# Nanobody substitutions at the surface of a Natrinema RiPP protein

The nanobody covered a surface formed by helical segments of the target and the loops around them, including the N-terminal stretch. The target was a CGCGG family rSAM-modified RiPP protein from an unclassified Natrinema, possibly a single domain of it. All structures were predicted, and every binding outcome was computed from them rather than measured.

Target sequence: MTQDVSGVEPVTRSQHDASWSANLEGPEHAADRDLLLEQAKDAIDATADGFHVNLVTHGDHGHPETYLWDELEAAFDGIRLEYVDRCGCGGHVTRVHVGGE

Starting nanobody sequence: QVQLQESGGGLEQAGDSLRLSCAASGLTSSIRHMGWFRQAPGKEREFVAYISYSGSRIYYTNSVKGRFTISRDNAKNTVYLQMNSLKPEDTAVYYCARAVSLNDLELEEYYAYWGQGTQVTVSS

This is the structural model for those sequences.
């Protein structure tokens, strides 16, 4: 069977056929914004049409609107973003609604 | 509705390279994961390669790993298959298709919207 091509480590092993949350607030995300950005894209890739993913981003990078949202909108043309809240953990929650047909 | 058109096929000699393109039109706002399949004469269509919409996930069938590279340019709504070190056993009609998930990507039943195919012939 096929093998994954090396690149940024996937944020999840499988597709999510229901709404879910992706944890992007680990120490590795604090230290590496590029990793956070690429795993945010991977989380959206893994979210089925008609569902959403909550991207919980590390607080050290500030409000996600300032660095994340433009990147996601450039990468995907079928999504809608909203800011949900700041979680009790100090991170920020962006909800990404994945479009359906 | 989505329409897919492959191009770039042709007659090559073993060891040569060829680049296939798959242009998409009529796209909706939904996420577009894409795959390549091929069908050799007298055989069933088989999975070749897959790329997720953002490019975060890329998979190949074992027989093409290291020789073929899938890529995409979302601004042009186009997916590519760069085929290097071609072998006679790569001779087939190559199809692109839109995948509906990241799971079970090698099974035709998880793909919607298929292109019409482009012929690749590799002589020894």
């Amino acid at each position: 069977m096929t093998q994954d091509v090396s690149g940024v480590e996937p944020v999840t092993r499988s597709q999510h056929d229901a709404s879910w949350s992706a944890n992007l607030e680990g120490p590795e995300h604090a230290a590496d914004r590029d990793l956070l950005l690429e795993q945010a894209k991977d989380a959206i890739d893994a979210t089925a049409d008609g569902f959403h993913v909550n991207l919980v981003t590390h607080g050290d990078h500030g409000h996600p609107e300032t660095y994340l949202w433009d990147e996601l909108e450039a990468a995907f043309d079928g999504i809608r973003l909203e800011y949900v809240d700041r979680c009790g953990c100090g991170g920020h929650v962006t909800r990404v609604h994945v479009g359906g047909e | 509705q989505v329409q897919l058109q492959e191009s770039g096929g042709g007659l090559e000699q073993a060891g040569d390279s060829l680049r296939l393109s798959c242009a998409a039109s009529g796209l909706t706002s939904s996420i577009r994961h894409m795959g390549w399949f091929r069908q050799a004469p007298g055989k069933e269509r088989e999975f070749v390669a897959y790329i997720s919409y953002s490019g975060s996930r890329i998979y190949y069938t074992n027989s093409v790993k290291g020789r073929f590279t899938i890529s995409r340019d979302n601004a042009k709504n186009t997916v590519y298959l760069q085929m290097n070190s071609l072998k006679p056993e790569d001779t087939a009609v190559y199809y692109c298709a839109r995948a509906v998930s990241l799971n079970d990507l090698e099974l035709e039943e998880y793909y919607a919207y298929w292109g019409q195919g482009t012929q690749v012939t590799v002589s020894s």

Residues are numbered sequentially along each chain, without an antibody numbering scheme. All substitutions were in the binder. Each design was made from, and compared with, the best design so far, called the template.

## CDR1 and CDR2 along the target helices

The effect of I31T with S52N on predicted binding was strongly detrimental. Binder Ile31 in CDR1 had made no steady contact, whereas Ser52 in CDR2 had hydrogen-bonded to and rested against target Asp45. The variant could not be placed reliably on the target. A larger amide may have fitted poorly beside that carboxylate, but the substitutions were not tested separately.

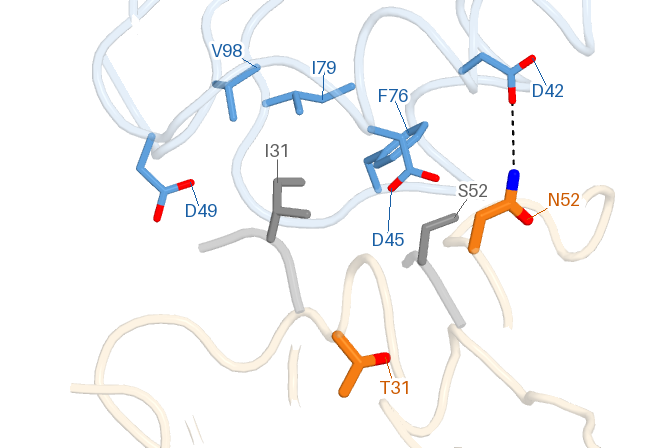
S52N and I31T near target Asp42, Asp45 and Phe76, with old side chains in gray, new ones in orange and target residues in blue. Dashes in these pictures mark polar contacts in a single prediction; the text goes by what most predictions agree on, which may be fewer bonds.

In the Y53W mutant, predicted binding was enhanced. The CDR2 tyrosine had lain against target Phe76. Tryptophan kept that contact, reached target Ile79 and formed a backbone hydrogen bond to target Asp45, while binder Arg32 gained hydrogen bonds to the backbone of target Val98 and Gly99. The larger ring probably covered the hydrophobic patch more fully, and this design became the template.

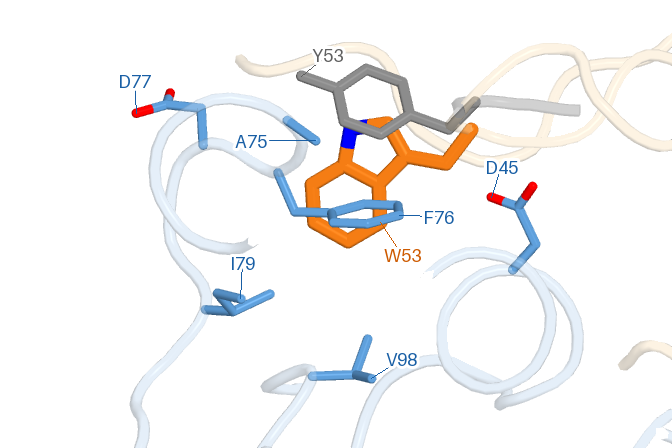
Y53W with target Asp45, Phe76 and Ile79.

The H33R variant's predicted affinity stayed about level with the template. In CDR1, histidine had hydrogen-bonded to the backbone of target Asp45. Arginine instead bonded to the backbone of target Thr47 and formed a salt bridge with target Asp49. The exchange apparently brought no net benefit and was not retained at this stage.

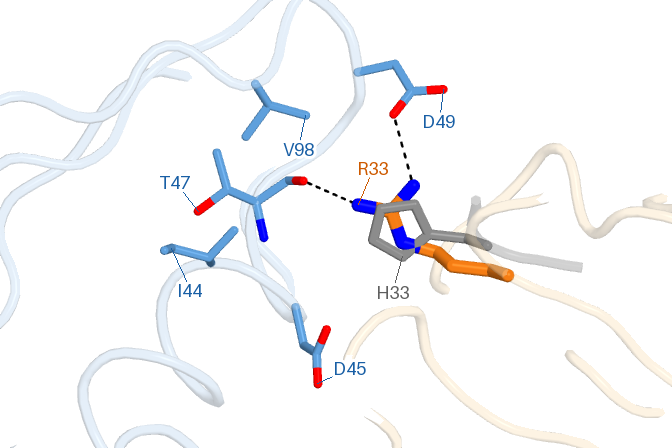
H33R with target Asp45, Thr47 and Asp49.

Combining R32H with Y113H had a large detrimental effect on predicted binding, and no dependable pose emerged. Arg32 in CDR1 had formed salt bridges with target Asp49 and Glu101, besides its hydrogen bonds to the target backbone. Tyr113 in CDR3 had only grazed target Glu101. A shorter, mostly neutral histidine would be a poor replacement for that arginine, although Y113H may have contributed.

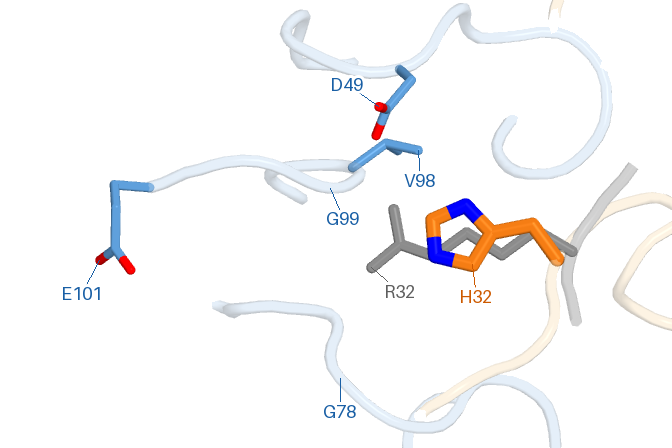
R32H with target Asp49, Val98, Gly99 and Glu101.

In the T28L/Y59S mutant, modelled binding was diminished. Binder position 28 in CDR1 had no steady contact with either side chain. Tyr59 in CDR2 had lain across target Met1, Thr2 and Gln3, and the small serine gave up those contacts. The salt bridge from binder Arg98 to target Asp49 also disappeared. Loss of the ring was the likelier cause, though it was not isolated.

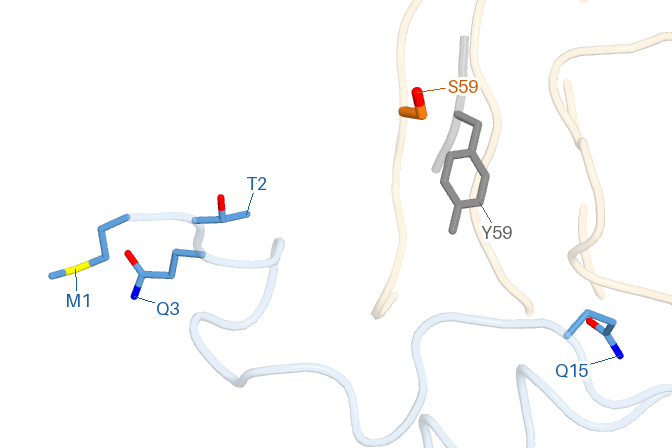
Y59S with target Met1, Thr2 and Gln3.

The H33S/S52H variant's predicted affinity fell far below the template, and its placement was uncertain. Binder His33 and Ser52 had both hydrogen-bonded to target Asp45, through its backbone and side chain respectively. Shortening one residue while enlarging the other probably disturbed the fit around this aspartate.

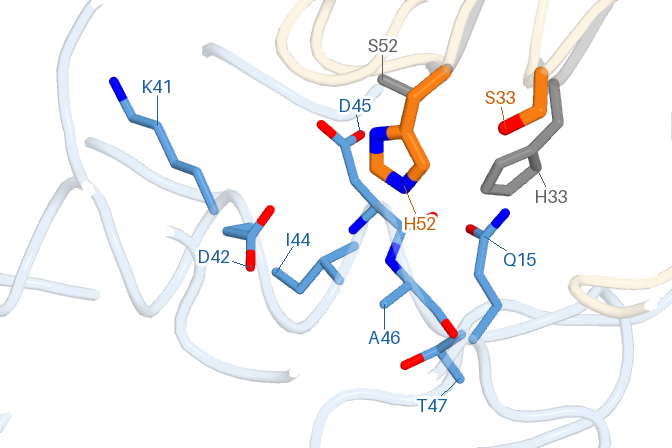
H33S and S52H, laid onto the template's pose, with target Asp42, Asp45 and Ala46.

## The polar contacts of the three CDRs

The effect of N103S on predicted binding was neutral. The CDR3 asparagine had only brushed target Asp17, whereas serine hydrogen-bonded to it through both backbone and side chain. Binder Ser56 and Arg57 also gained hydrogen bonds, but His33 lost its bond to the backbone of target Asp45. These changes may have offset one another, and the template was kept.

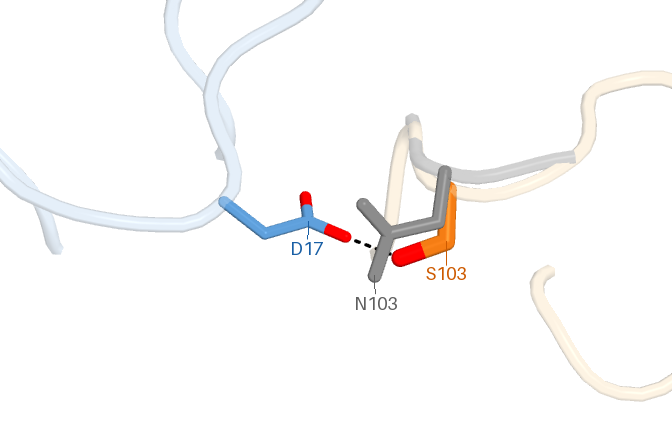
N103S beside target Asp17.

For the R57D mutant, computed binding was diminished. Arg57 in CDR2 had formed a salt bridge with target Asp42 and a hydrogen bond to the backbone of target Thr12. Aspartate made only glancing contact with target Thr2 and Gln15. The charge reversal probably left the binder without a suitable partner for the acidic helix residue.

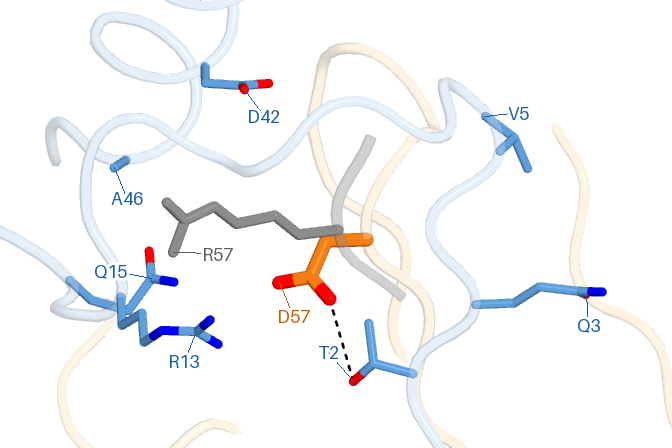
R57D with target Thr2, Gln15 and Asp42.

With H33R and N103S together, predicted affinity rose far above the template. Binder Arg33 now hydrogen-bonded to the backbone of target Ile44, Asp45 and Thr47 and paired with target Asp49, while Ser103 again bonded to target Asp17. Each substitution had been neutral alone, so the gain belonged to the combination, perhaps because arginine engaged more of the helix backbone in this setting. Both were carried into the new template.

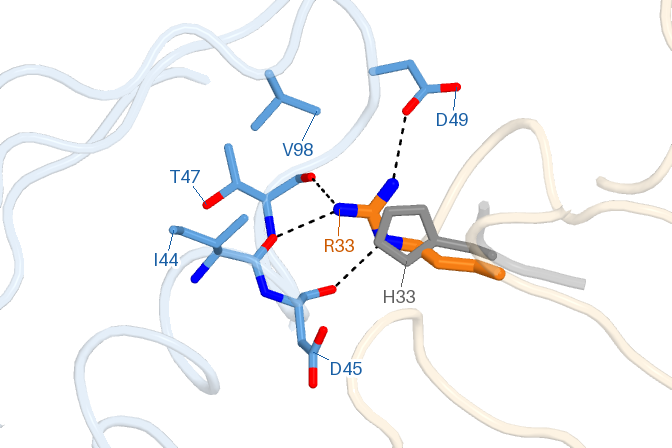
H33R with target Ile44, Asp45, Thr47 and Asp49.

The effect of R32M with R57D on predicted binding was severely detrimental, leaving no reliable model of the complex. Binder Arg32 had paired with target Asp49, and Arg57 with target Asp42; both had also bonded to target loop backbone. Neither methionine nor aspartate could supply the positive charge, so the design probably lost anchors on both sides of the site.

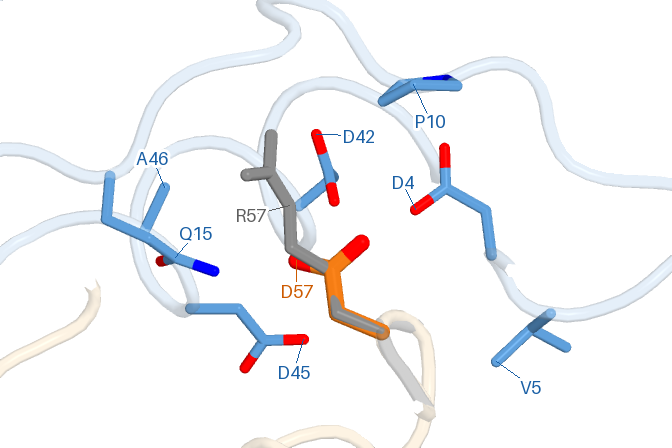
R57D, laid onto the template's pose, with target Gln15, Asp42 and Asp45.

## The N-terminal loop and the Phe76 patch of the target

In the Y59K mutant, predicted binding was greatly diminished. The CDR2 tyrosine had rested on target Thr2 and Gln3 and hydrogen-bonded to target Gln15. Lysine kept only the Thr2 contact, and binder Ser56 lost its hydrogen bonds to target Asp42 and Asp45. A flexible chain apparently could not replace the broad ring, and positive charge was not useful everywhere on this acidic target.

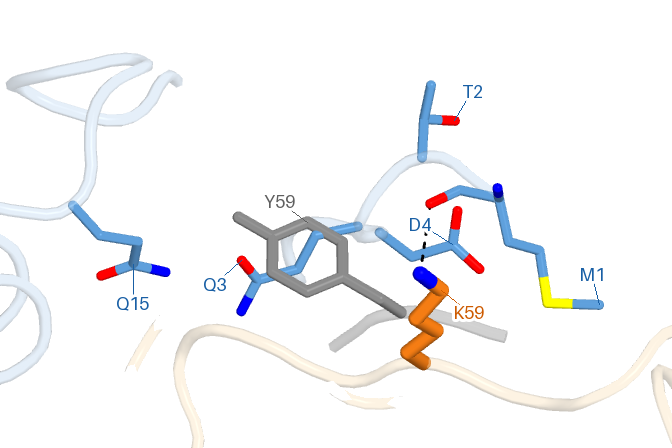
Y59K with target Thr2, Gln3 and Gln15.

The Y59D/S101H variant's expected affinity sank far below the template. Binder Asp59 made none of the tyrosine's contacts, and His101 in CDR3 lost the hydrogen bond that serine had made to target Asp17. Either loss could have mattered. The result was consistent with the serine and lysine designs in suggesting a need for the ring at binder position 59.

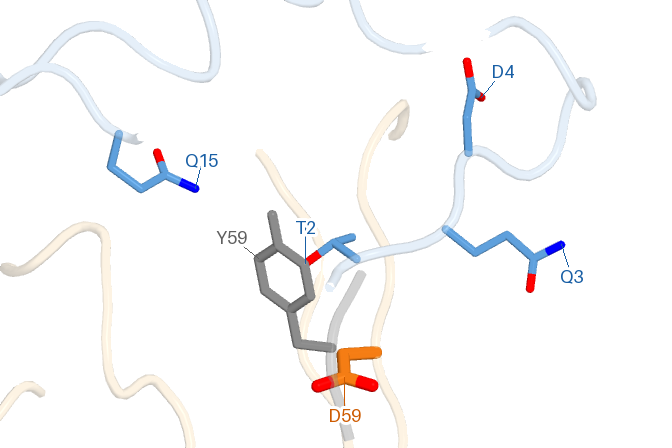
Y59D with target Thr2, Gln3, Asp4 and Gln15.

The effect of W53L on computed binding was strongly detrimental. Leucine kept the backbone hydrogen bond to target Asp45 and the contact with target Phe76, but no longer reached target Ile79. Binder Arg33 also lost its bonds to the backbone of target Ile44 and Asp45. As with the original tyrosine, the smaller side chain seemed unable to span the whole patch.

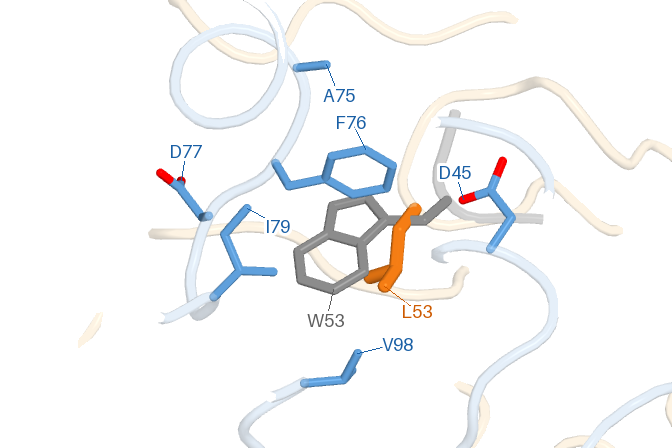
W53L with target Asp45, Phe76 and Ile79.

For the R57Y mutant, predicted binding was sharply diminished. Tyrosine still bonded to the backbone of target Thr12 and lay against target Asp42 and Asp45. However, the salt bridge to target Asp42 became a neutral hydrogen bond, the bond to the backbone of target Ser14 vanished, and binder Ser56 lost contacts with the helix. Together with R57D, this suggested that the position needed arginine's charge and reach.

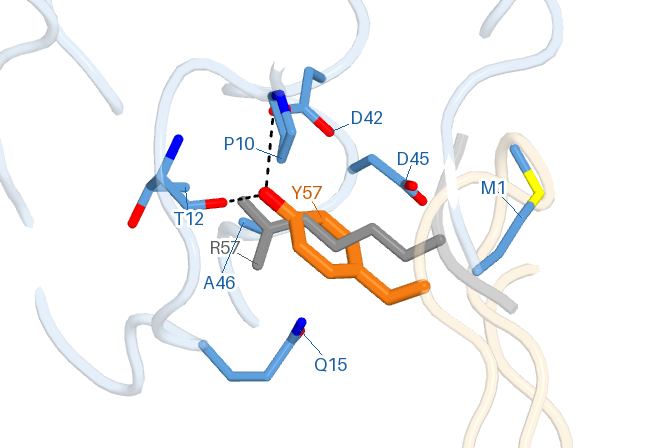
R57Y with target Thr12, Asp42 and Asp45.

## CDR3 and its partners across the interface

The S54R/L102Y variant's predicted affinity dropped far below the template. In CDR2, arginine lost the side-chain hydrogen bond that Ser54 had made to target Asp45 and brought a like charge close to target Lys41. In CDR3, tyrosine kept leucine's contacts with target Gln15, Ala46 and Ala48 and added a bond to the backbone of target Asp45. Binder Ser56 again lost helix contacts. Repulsion or crowding was plausible, but neither substitution could be singled out.

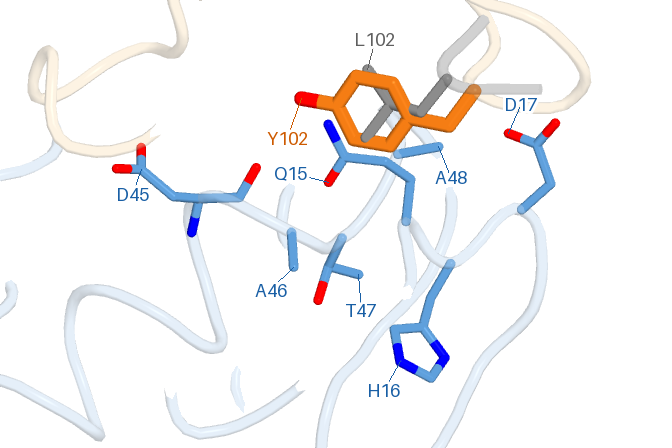
L102Y with target Gln15, Asp17, Ala46 and Ala48.

The effect of R32D with S101A on modelled binding was highly detrimental, and the variant found no convincing pose. Aspartate replaced the binder arginine that had paired with target Asp49, presumably turning attraction into repulsion. Alanine removed the hydroxyl that had bonded to target Asp17. The pairing left their individual contributions unresolved.

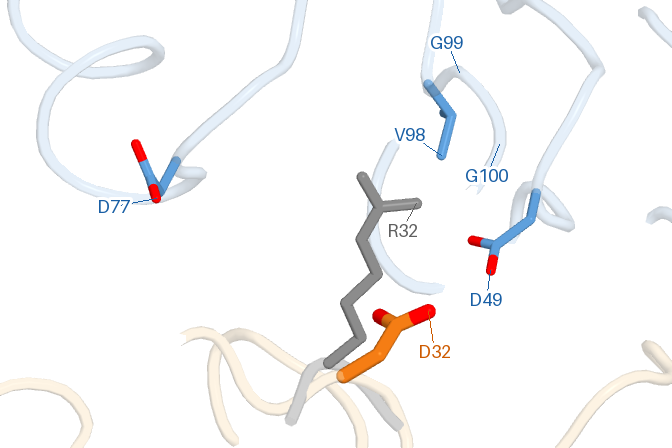
R32D, laid onto the template's pose, with target Asp49, Gly99 and Gly100.

In the S103N/Y110S mutant, predicted binding was enhanced. The restored Asn103 hydrogen-bonded to and pressed against target Asp17, though without the serine's backbone bond. Binder position 110, also in CDR3, had no steady contact before or after. These contacts did not clearly explain the gain, and both substitutions passed into the new template.

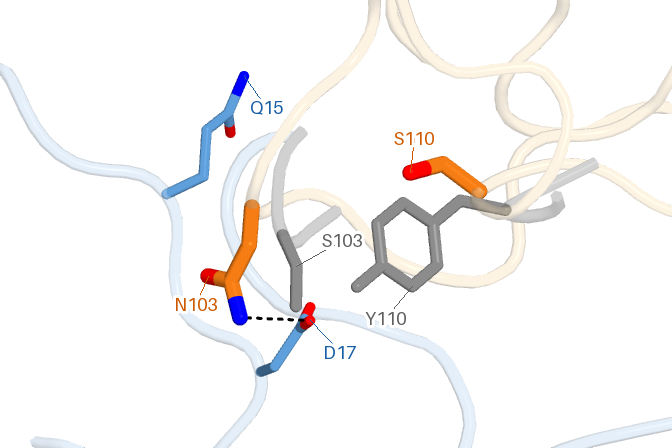
S103N and Y110S with target Gln15 and Asp17.

The W53P/Y113T variant's predicted affinity fell far below the template. Proline touched target Asp45 and Phe76 but missed Ile79 and, lacking an amide hydrogen, could not donate tryptophan's backbone hydrogen bond. Binder Thr113 lost only a marginal contact with target Glu101. Given the W53L result, removal of the tryptophan was the more likely cause.

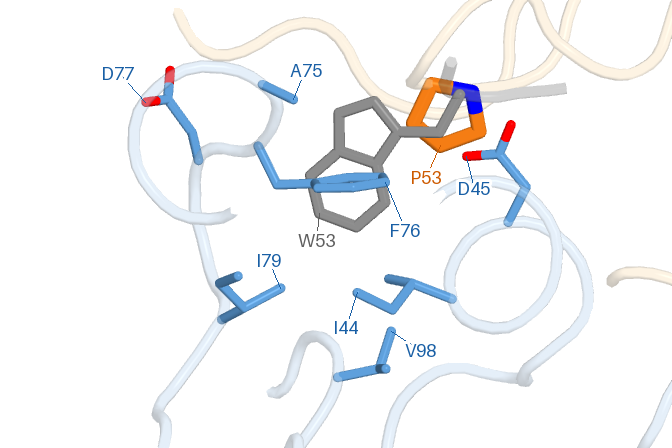
W53P with target Asp45, Phe76 and Ile79.

The effect of I58L with R98Y on predicted binding was strongly detrimental. Ile58 in CDR2 had packed against target Val5 and paired with its backbone; leucine lost that packing and bonded to the backbone of target Asp4 instead. In CDR3, tyrosine replaced the Arg98 salt bridge to target Asp49 with a neutral hydrogen bond. Binder Ser56 lost helix contacts too. Either the shifted backbone pairing or the lost charge could have been responsible.

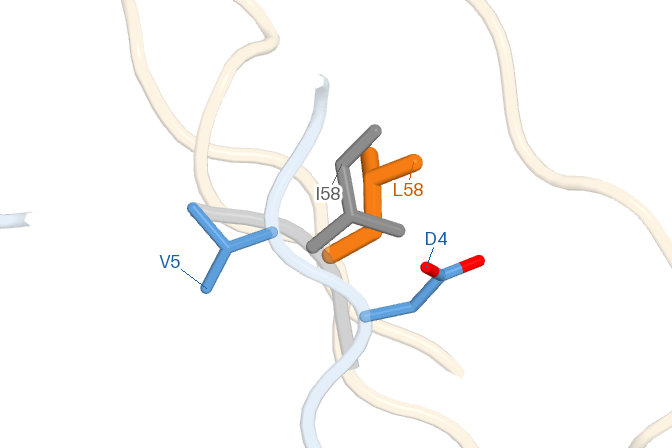
I58L with target Asp4 and Val5.

## The complete interface

The best design was the template produced by S103N/Y110S. It differed from the start by H33R, Y53W and Y110S, with binder position 103 back to asparagine. Its interface was modelled with confidence, and its predicted binding was far better than that of the starting nanobody.

Final nanobody sequence: QVQLQESGGGLEQAGDSLRLSCAASGLTSSIRRMGWFRQAPGKEREFVAYISWSGSRIYYTNSVKGRFTISRDNAKNTVYLQMNSLKPEDTAVYYCARAVSLNDLELEESYAYWGQGTQVTVSS

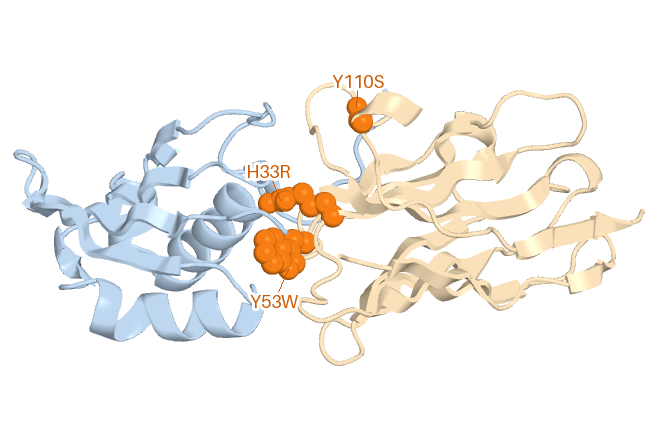
The final complex, with the target in pale blue, the binder in pale orange and side chains that differ from the start as orange spheres.

The predictions favored a binder that met the target's acidic residues with well-placed arginines: Arg57 for target Asp42, and Arg32, Arg33 and Arg98 around target Asp49. The benefit of Arg33 depended on the rest of the design. Small hydroxyl side chains at binder positions 52, 54 and 56 surrounded target Asp45, and polar residues at 101 and 103 engaged target Asp17, although most of these were changed only in pairs and Ser56 was never varied.

The models also favored large aromatic residues, with Trp53 spanning target Phe76 and Ile79 and Tyr59 lying on the N-terminal loop. Binder Ile58 rested on target Val5, and Leu102 on the alanines at the end of the helix. On this evidence, the changes to avoid were neutralizing or reversing the arginines, replacing either aromatic residue with a smaller or flexible one, enlarging the serines around target Asp45 and placing positive charge beside target Lys41.